Researcher: The site on molybdenum-containing formylmethanofuran dehydrogenase 1 subunit C, an archaeal protein, is an exposed strand edge beside glycine-rich loops. How does a minibinder satisfy those backbone groups while fitting the side chains around them?

The target sequence is: MSGGKILIDGNARSQLGGGITGGEIVVRRNVENFCGIRQGGGTILVKGSAVRGVGAEMNAGTVAVCGEIKQFTPGFVETGRENNPKLGENQLVGCFTKFAGDYAISKNPKGILYALDNNIVDNRGR

The starting binder is: GMSVKDLSETTKRFRYVDKDRRVDILLDVERKGDYLDVVPRDASGNPTPAKNAPELAKVLAEASKEFGGINTFVLNGDADAVNLLN

Modeller: Every structure and binding change here is computed, not measured in a lab. At the start, binder Asn71, Phe73 and Leu75 form backbone hydrogen bonds with target Lys5, Leu7 and Asp9. The binder's tail then follows the target loop from Gly10 to Gly18. Each step is compared with the parent, the best design so far.

Researcher: Evaluate V82F, in the binder's tail.

Modeller: It probably outperforms the parent. Val82 touches target Leu16 and forms a backbone hydrogen bond with Gly17. Phe82 keeps both and reaches Ile6 and Ile25, suggesting that the ring fills a hydrophobic patch too broad for valine. Binder Asn83 also picks up target Gln15, and binder Leu84 meets Met1. V82F is carried forward.

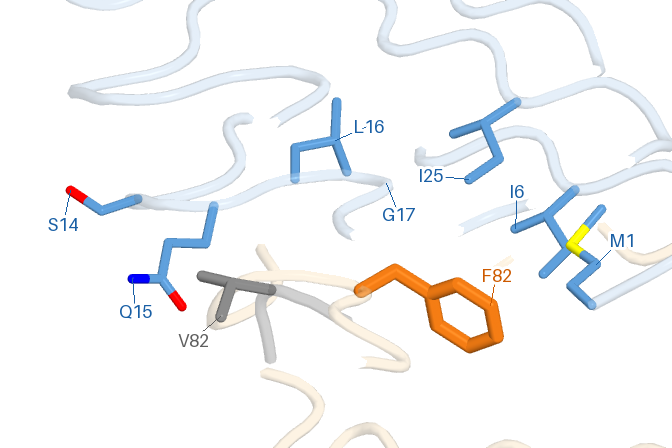
V82F, with the old side chain gray, the new one orange and target residues blue, including Ile6, Leu16 and Ile25. The close-ups each come from a single predicted structure, whose polar contacts are dashed; some don't hold up in repeat predictions, and the text doesn't count them.

Researcher: True or false: P54R, in the binder's first helix, costs some binding.

Modeller: False; it is predicted to gain binding. Neither Pro54 nor Arg54 holds a steady contact with the target, so the contacts do not explain why. P54R joins the parent.

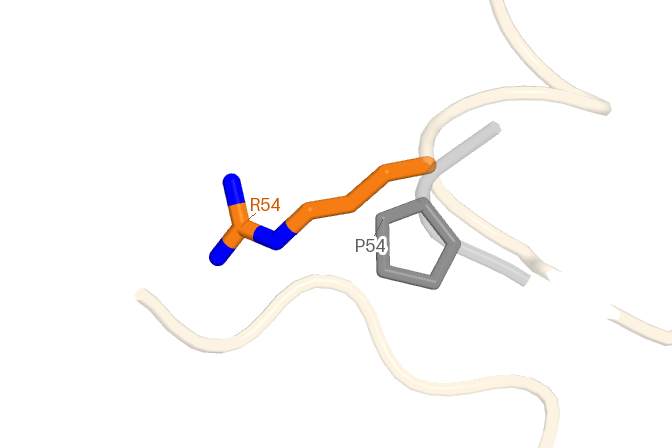
P54R, with no target residue close enough to be drawn.

Researcher: How does binding shift, if at all, with L84A in the tail?

Modeller: It shifts downward in the prediction. Leu84 rests against target Met1 and makes a backbone hydrogen bond with Gly18, whereas Ala84 only grazes Gly18. A methyl group is probably too short to hold the tail there.

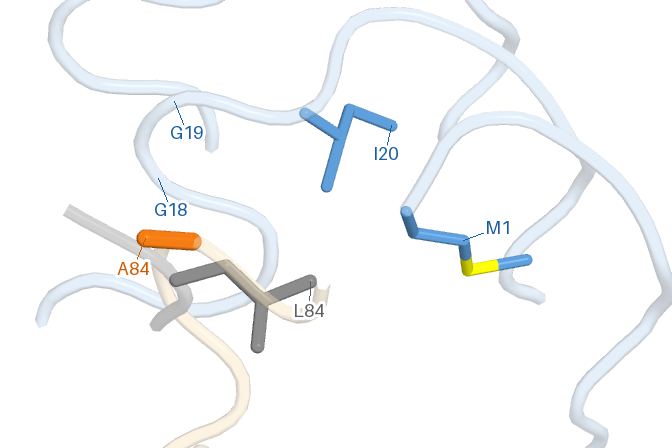
L84A beside target Met1, Gly18, Gly19 and Ile20.

Researcher: How does N83L, next door, compare with the parent?

Modeller: It probably underperforms. Asn83 hydrogen-bonds to target Gln15 and lies against Gly18. Leu83 gives up both and meets Ile6 instead, a hydrophobic contact that apparently does not repay the lost polar one.

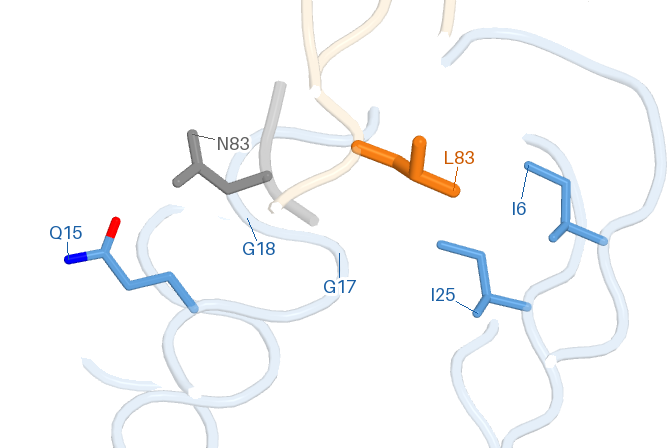
N83L with target Ile6, Gln15 and Gly18.

Researcher: Does pairing L60E, in the first helix, with N83K cost binding?

Modeller: Yes, the predicted loss is large. In the parent, Leu60 brushes target Ile6 and Asn83 bonds to Gln15. The variant cannot be placed on the target with confidence, so its contacts are unknown and neither new charge can be blamed alone.

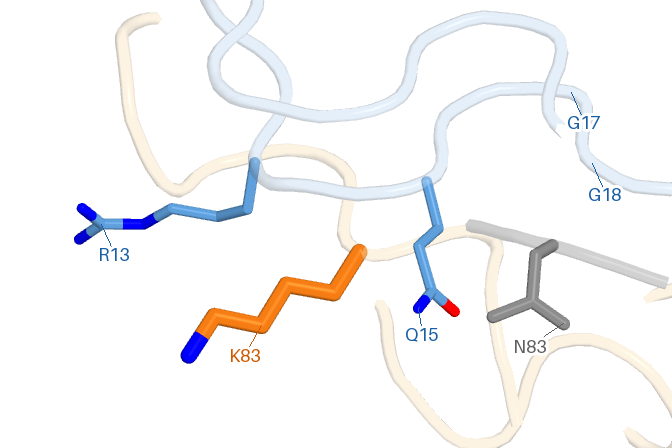
N83K, with the variant laid onto the parent's pose, near target Arg13, Gln15 and Gly18.

Researcher: Which way does binding move with L75R, on the pairing strand?

Modeller: Sharply downward, in the model. Arg75 keeps leucine's backbone bonds to target Leu7 and Asp9 and its contact with Ile8, and binder Asp78 even adds a hydrogen bond to Asn11. The contacts do not explain the drop, though a charge may be costly in such hydrophobic surroundings.

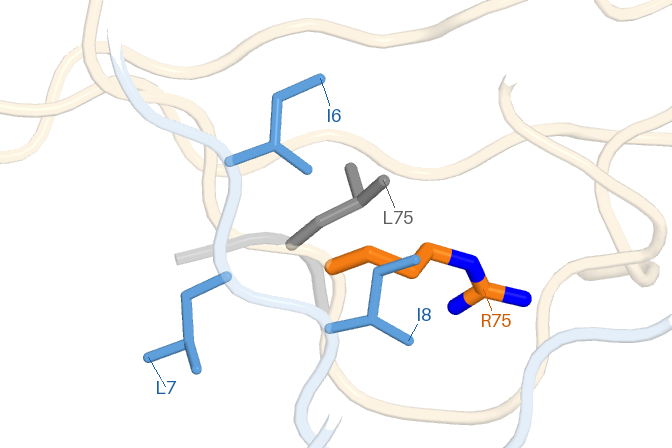
L75R beside target Ile6, Leu7 and Ile8.

Researcher: Evaluate D78N, in the loop after that strand.

Modeller: It probably matches the parent. Both side chains lie against target Asn11 and hydrogen-bond to its backbone, so the negative charge seems dispensable. The parent keeps Asp78.

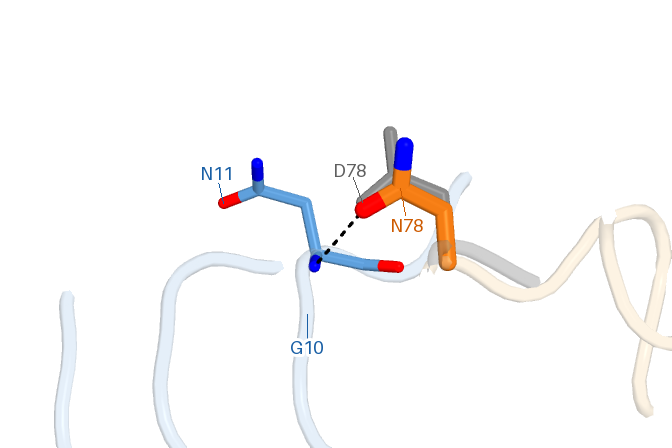
D78N near target Gly10 and Asn11.

Researcher: True or false: L85F, near the tail's end, weakens binding.

Modeller: False; predicted binding improves. Leu85 by now sits against target Gly18, Gly19 and Arg38, and Phe85 extends that coverage to Ile37. Glycines leave their backbone exposed, which plausibly suits a flat ring. Binder Leu75 also gains contact with target Ile6. L85F is carried forward.

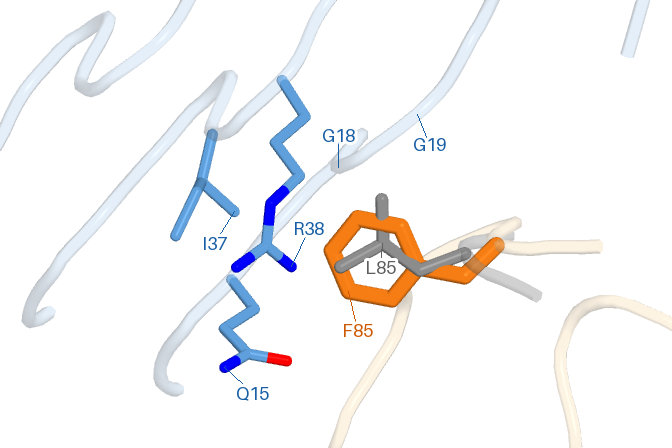
L85F with target Gly18, Gly19, Ile37 and Arg38.

Researcher: How does binding shift with the reversion F82V?

Modeller: It shifts far downward in the prediction. Phe82 spans target Ile6, Ile8 and Leu16, while Val82 retains only Leu16 and loses the backbone bond to Gly17. The ring appears to help seat the backbone as well as cover the patch.

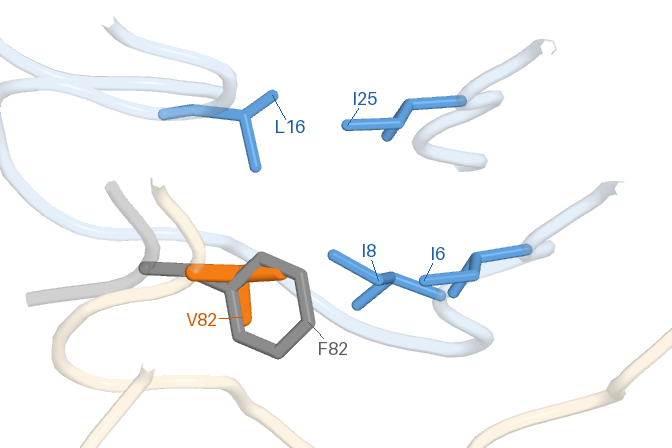
F82V among target Ile6, Ile8, Leu16 and Ile25.

Researcher: How does L84Q fare against the parent?

Modeller: It probably underperforms by a wide margin. Gln84 keeps the backbone bond to target Gly18 but loses leucine's contacts with Met1 and Ile20. Binder Leu60 also leaves Ile6, and Phe85 leaves Gly19. Length alone seems insufficient when the tip is polar.

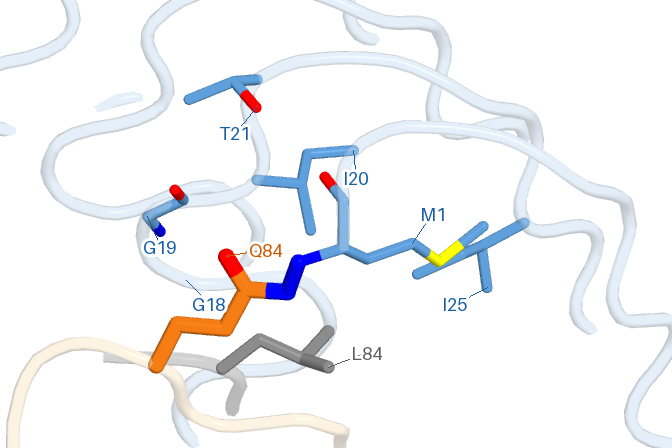
L84Q near target Met1, Gly18 and Ile20.

Researcher: Do F82M and N83D together cost binding?

Modeller: Yes, much of the modelled binding is lost. Met82 leaves the hydrophobic patch and only skims target Ser14 and Gln15, while Asp83 has no lasting contact to replace asparagine's bond to Gln15. Binder Leu60, Leu75 and Leu84 lose hydrophobic contacts too. The two substitutions' effects cannot be separated.

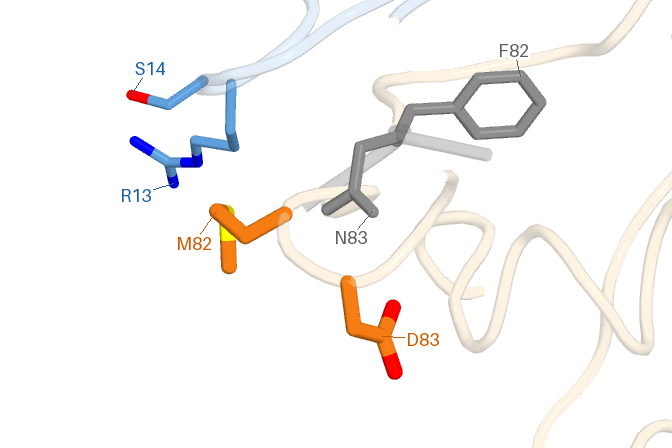
F82M and N83D, with the old binder laid onto the new pose, near target Arg13 and Ser14.

Researcher: Does binding move with N83M?

Modeller: It is predicted to fall. Met83 makes only glancing contact with target Gln15 and Gly18 and lacks asparagine's hydrogen bond, and binder Leu84 loses target Ile20. As with leucine, a nonpolar side chain seems a poor replacement for the amide.

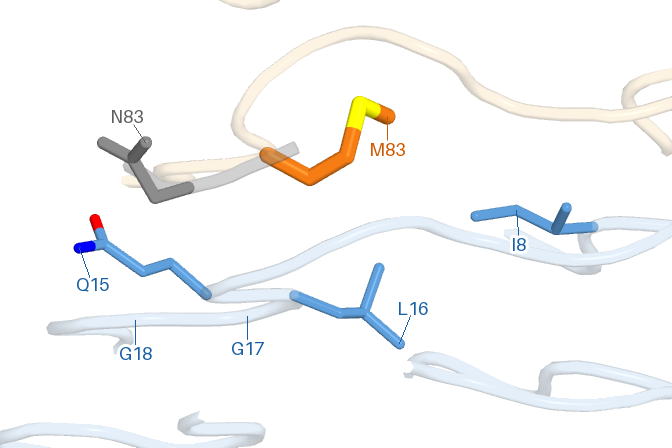
N83M beside target Gln15, Gly17 and Gly18.

Researcher: Evaluate N71H, just before the pairing strand.

Modeller: It probably underperforms the parent. His71, like Asn71, touches target Gly4 and forms a backbone bond with Lys5, so the contacts leave this result unexplained.

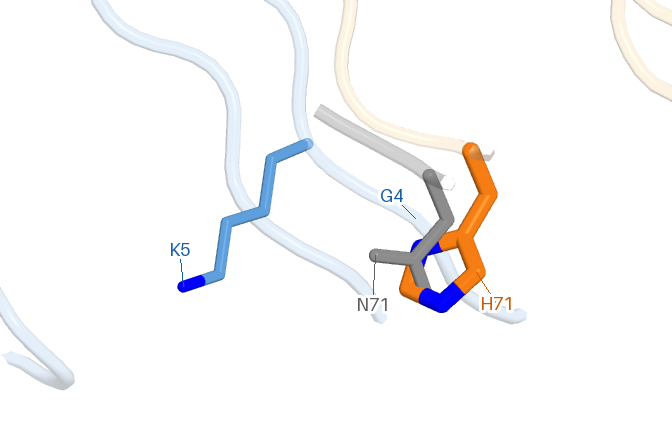
N71H next to target Gly4 and Lys5.

Researcher: True or false: V74I on the strand, combined with L84N, costs binding.

Modeller: True, and the computed loss is large. Ile74 meets target Leu7 just as valine does. Asn84 stays with Gly18 but abandons Met1 and Ile20, and binder Leu60 and Leu75 lose Ile6. The resemblance to L84Q points toward position 84, although V74I is not tested alone.

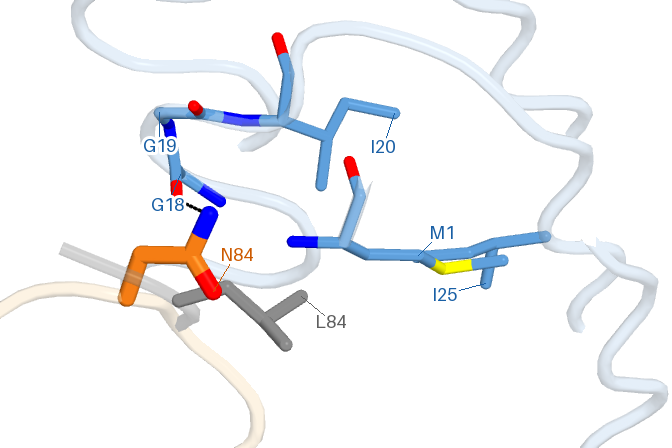
L84N with target Met1, Gly18 and Ile20.

Researcher: How does binding shift with F82L?

Modeller: Steeply downward, by the prediction. Leu82 keeps target Leu16 and the Gly17 backbone bond but misses Ile6 and Ile8, and binder Phe85 loses Ile37. Being hydrophobic is apparently not enough without the ring's reach.

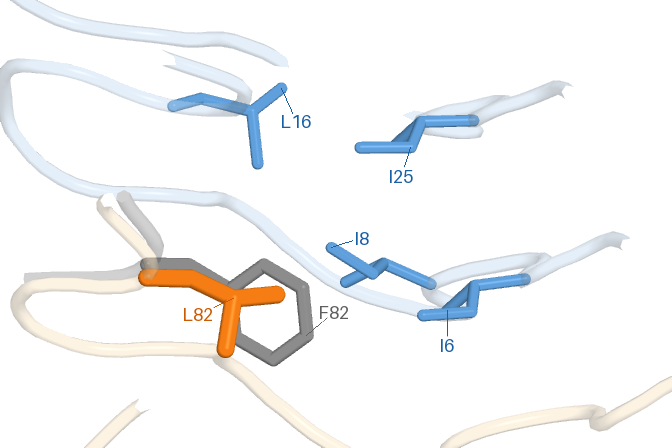
F82L among target Ile6, Ile8, Leu16 and Ile25.

Researcher: How does F85W compare with the parent?

Modeller: It probably underperforms. Trp85 stays against target Gly18 and Arg38 and adds a backbone bond to Gly18, but gives up Gly19 and Ile37. The larger ring may fit this surface less snugly.

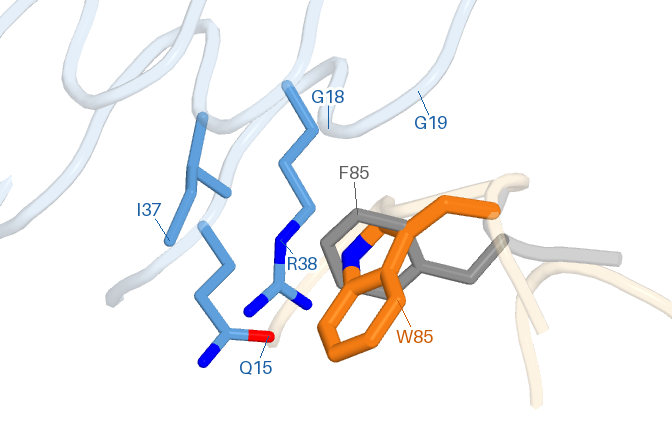
F85W with target Gly18, Gly19, Ile37 and Arg38.

Researcher: Do N76P, just after the strand, and L84M together cost binding?

Modeller: No, the pair is predicted to gain binding. Asn76 grazes target Asp9, and Pro76 grazes Gly10 as well. Met84 keeps Met1, Ile20 and the Gly18 bond while adding Gly19. Binder Phe82 regains target Ile25, though Leu75 loses Ile6. Proline may stiffen the loop and flexible methionine may fit more closely, but neither can take the credit alone. Both are carried forward.

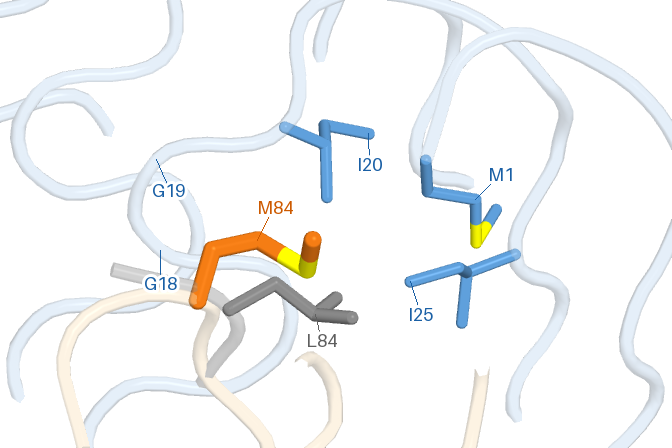
L84M beside target Met1, Gly18, Gly19 and Ile20.

Researcher: Which way does binding go with F82V plus M84D?

Modeller: Far downward, in the model. Phe82 and Met84 cover the target's hydrophobic side chains from Met1 to Ile25, whereas neither Val82 nor Asp84 keeps a stable contact. The pose shifts, and binder Gly77 loses its bond to target Gly10. F82V is already unfavorable alone, so the aspartate's share is unclear.

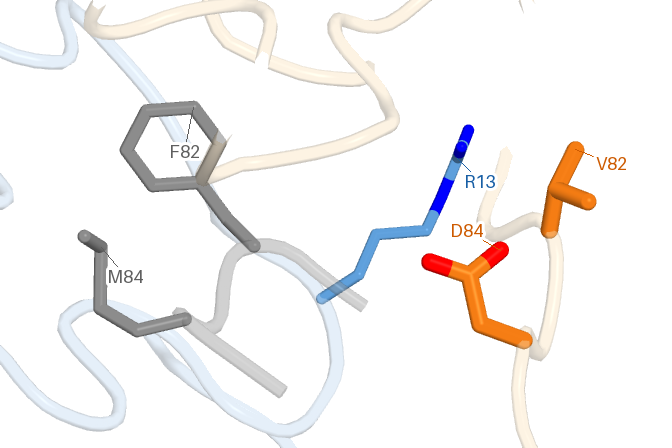
F82V and M84D, with the old binder laid onto the new pose, near target Arg13.

Researcher: Evaluate F73Y, on the strand, together with D78K.

Modeller: The pair probably falls far short of the parent. Tyr73 preserves phenylalanine's backbone bonds to target Lys5 and Leu7 and its contact with Ile6. Lys78 loses aspartate's hydrogen bond and only brushes Asn11, while binder Gly77 loses Gly10 and Ala79 loses Ile8. The loop seems to loosen, but a cost from tyrosine's hydroxyl cannot be excluded.

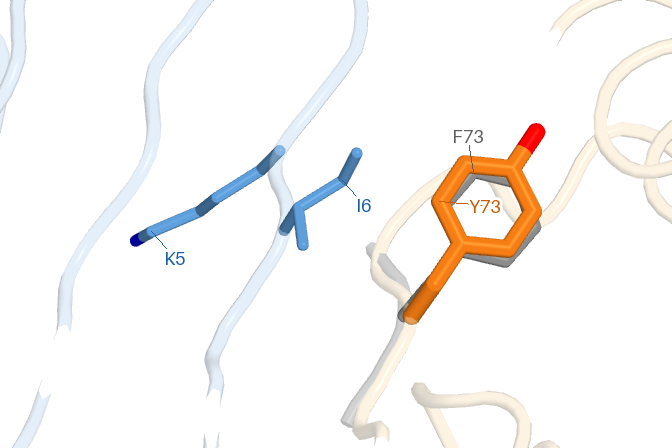
F73Y beside target Lys5 and Ile6.

Researcher: Which design is best overall?

Modeller: The one carrying P54R, N76P, V82F, L84M and L85F. It is predicted to bind far better than the start, with a confidently modelled interface.

Its sequence is: GMSVKDLSETTKRFRYVDKDRRVDILLDVERKGDYLDVVPRDASGNPTPAKNARELAKVLAEASKEFGGINTFVLPGDADAFNMFN

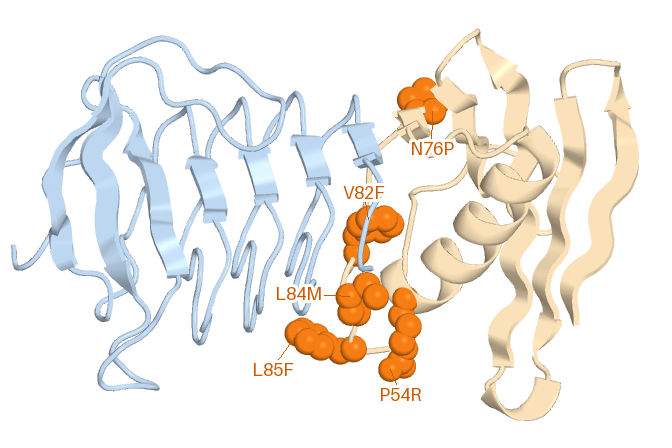
The final complex, with the target pale blue, the binder pale orange and the side chains that differ from the start as orange spheres.

Researcher: So what does this target want from a binder?

Modeller: The predictions favor a strand paired with target Lys5 to Asp9 through binder positions 71 to 75, with Asn71, Phe73 and Leu75 retained, followed by a tail that follows the target's loop.

In that tail, they favor phenylalanine at 82 over target Ile6, Ile8, Leu16 and Ile25, and a long hydrophobic side chain at 84, methionine or leucine, against Met1 and Ile20. Phenylalanine at 85 suits Gly18, Gly19, Ile37 and Arg38. Small polar residues complete the fit: aspartate or asparagine at 78 for Asn11, and asparagine at 83 for Gln15. Arg54 is favored for no evident reason, and Pro76 only in company with Met84.

They disfavor smaller aliphatic residues at 82, nonpolar replacements at 83, short or polar ones at 84, tryptophan at 85, arginine at 75 and histidine at 71.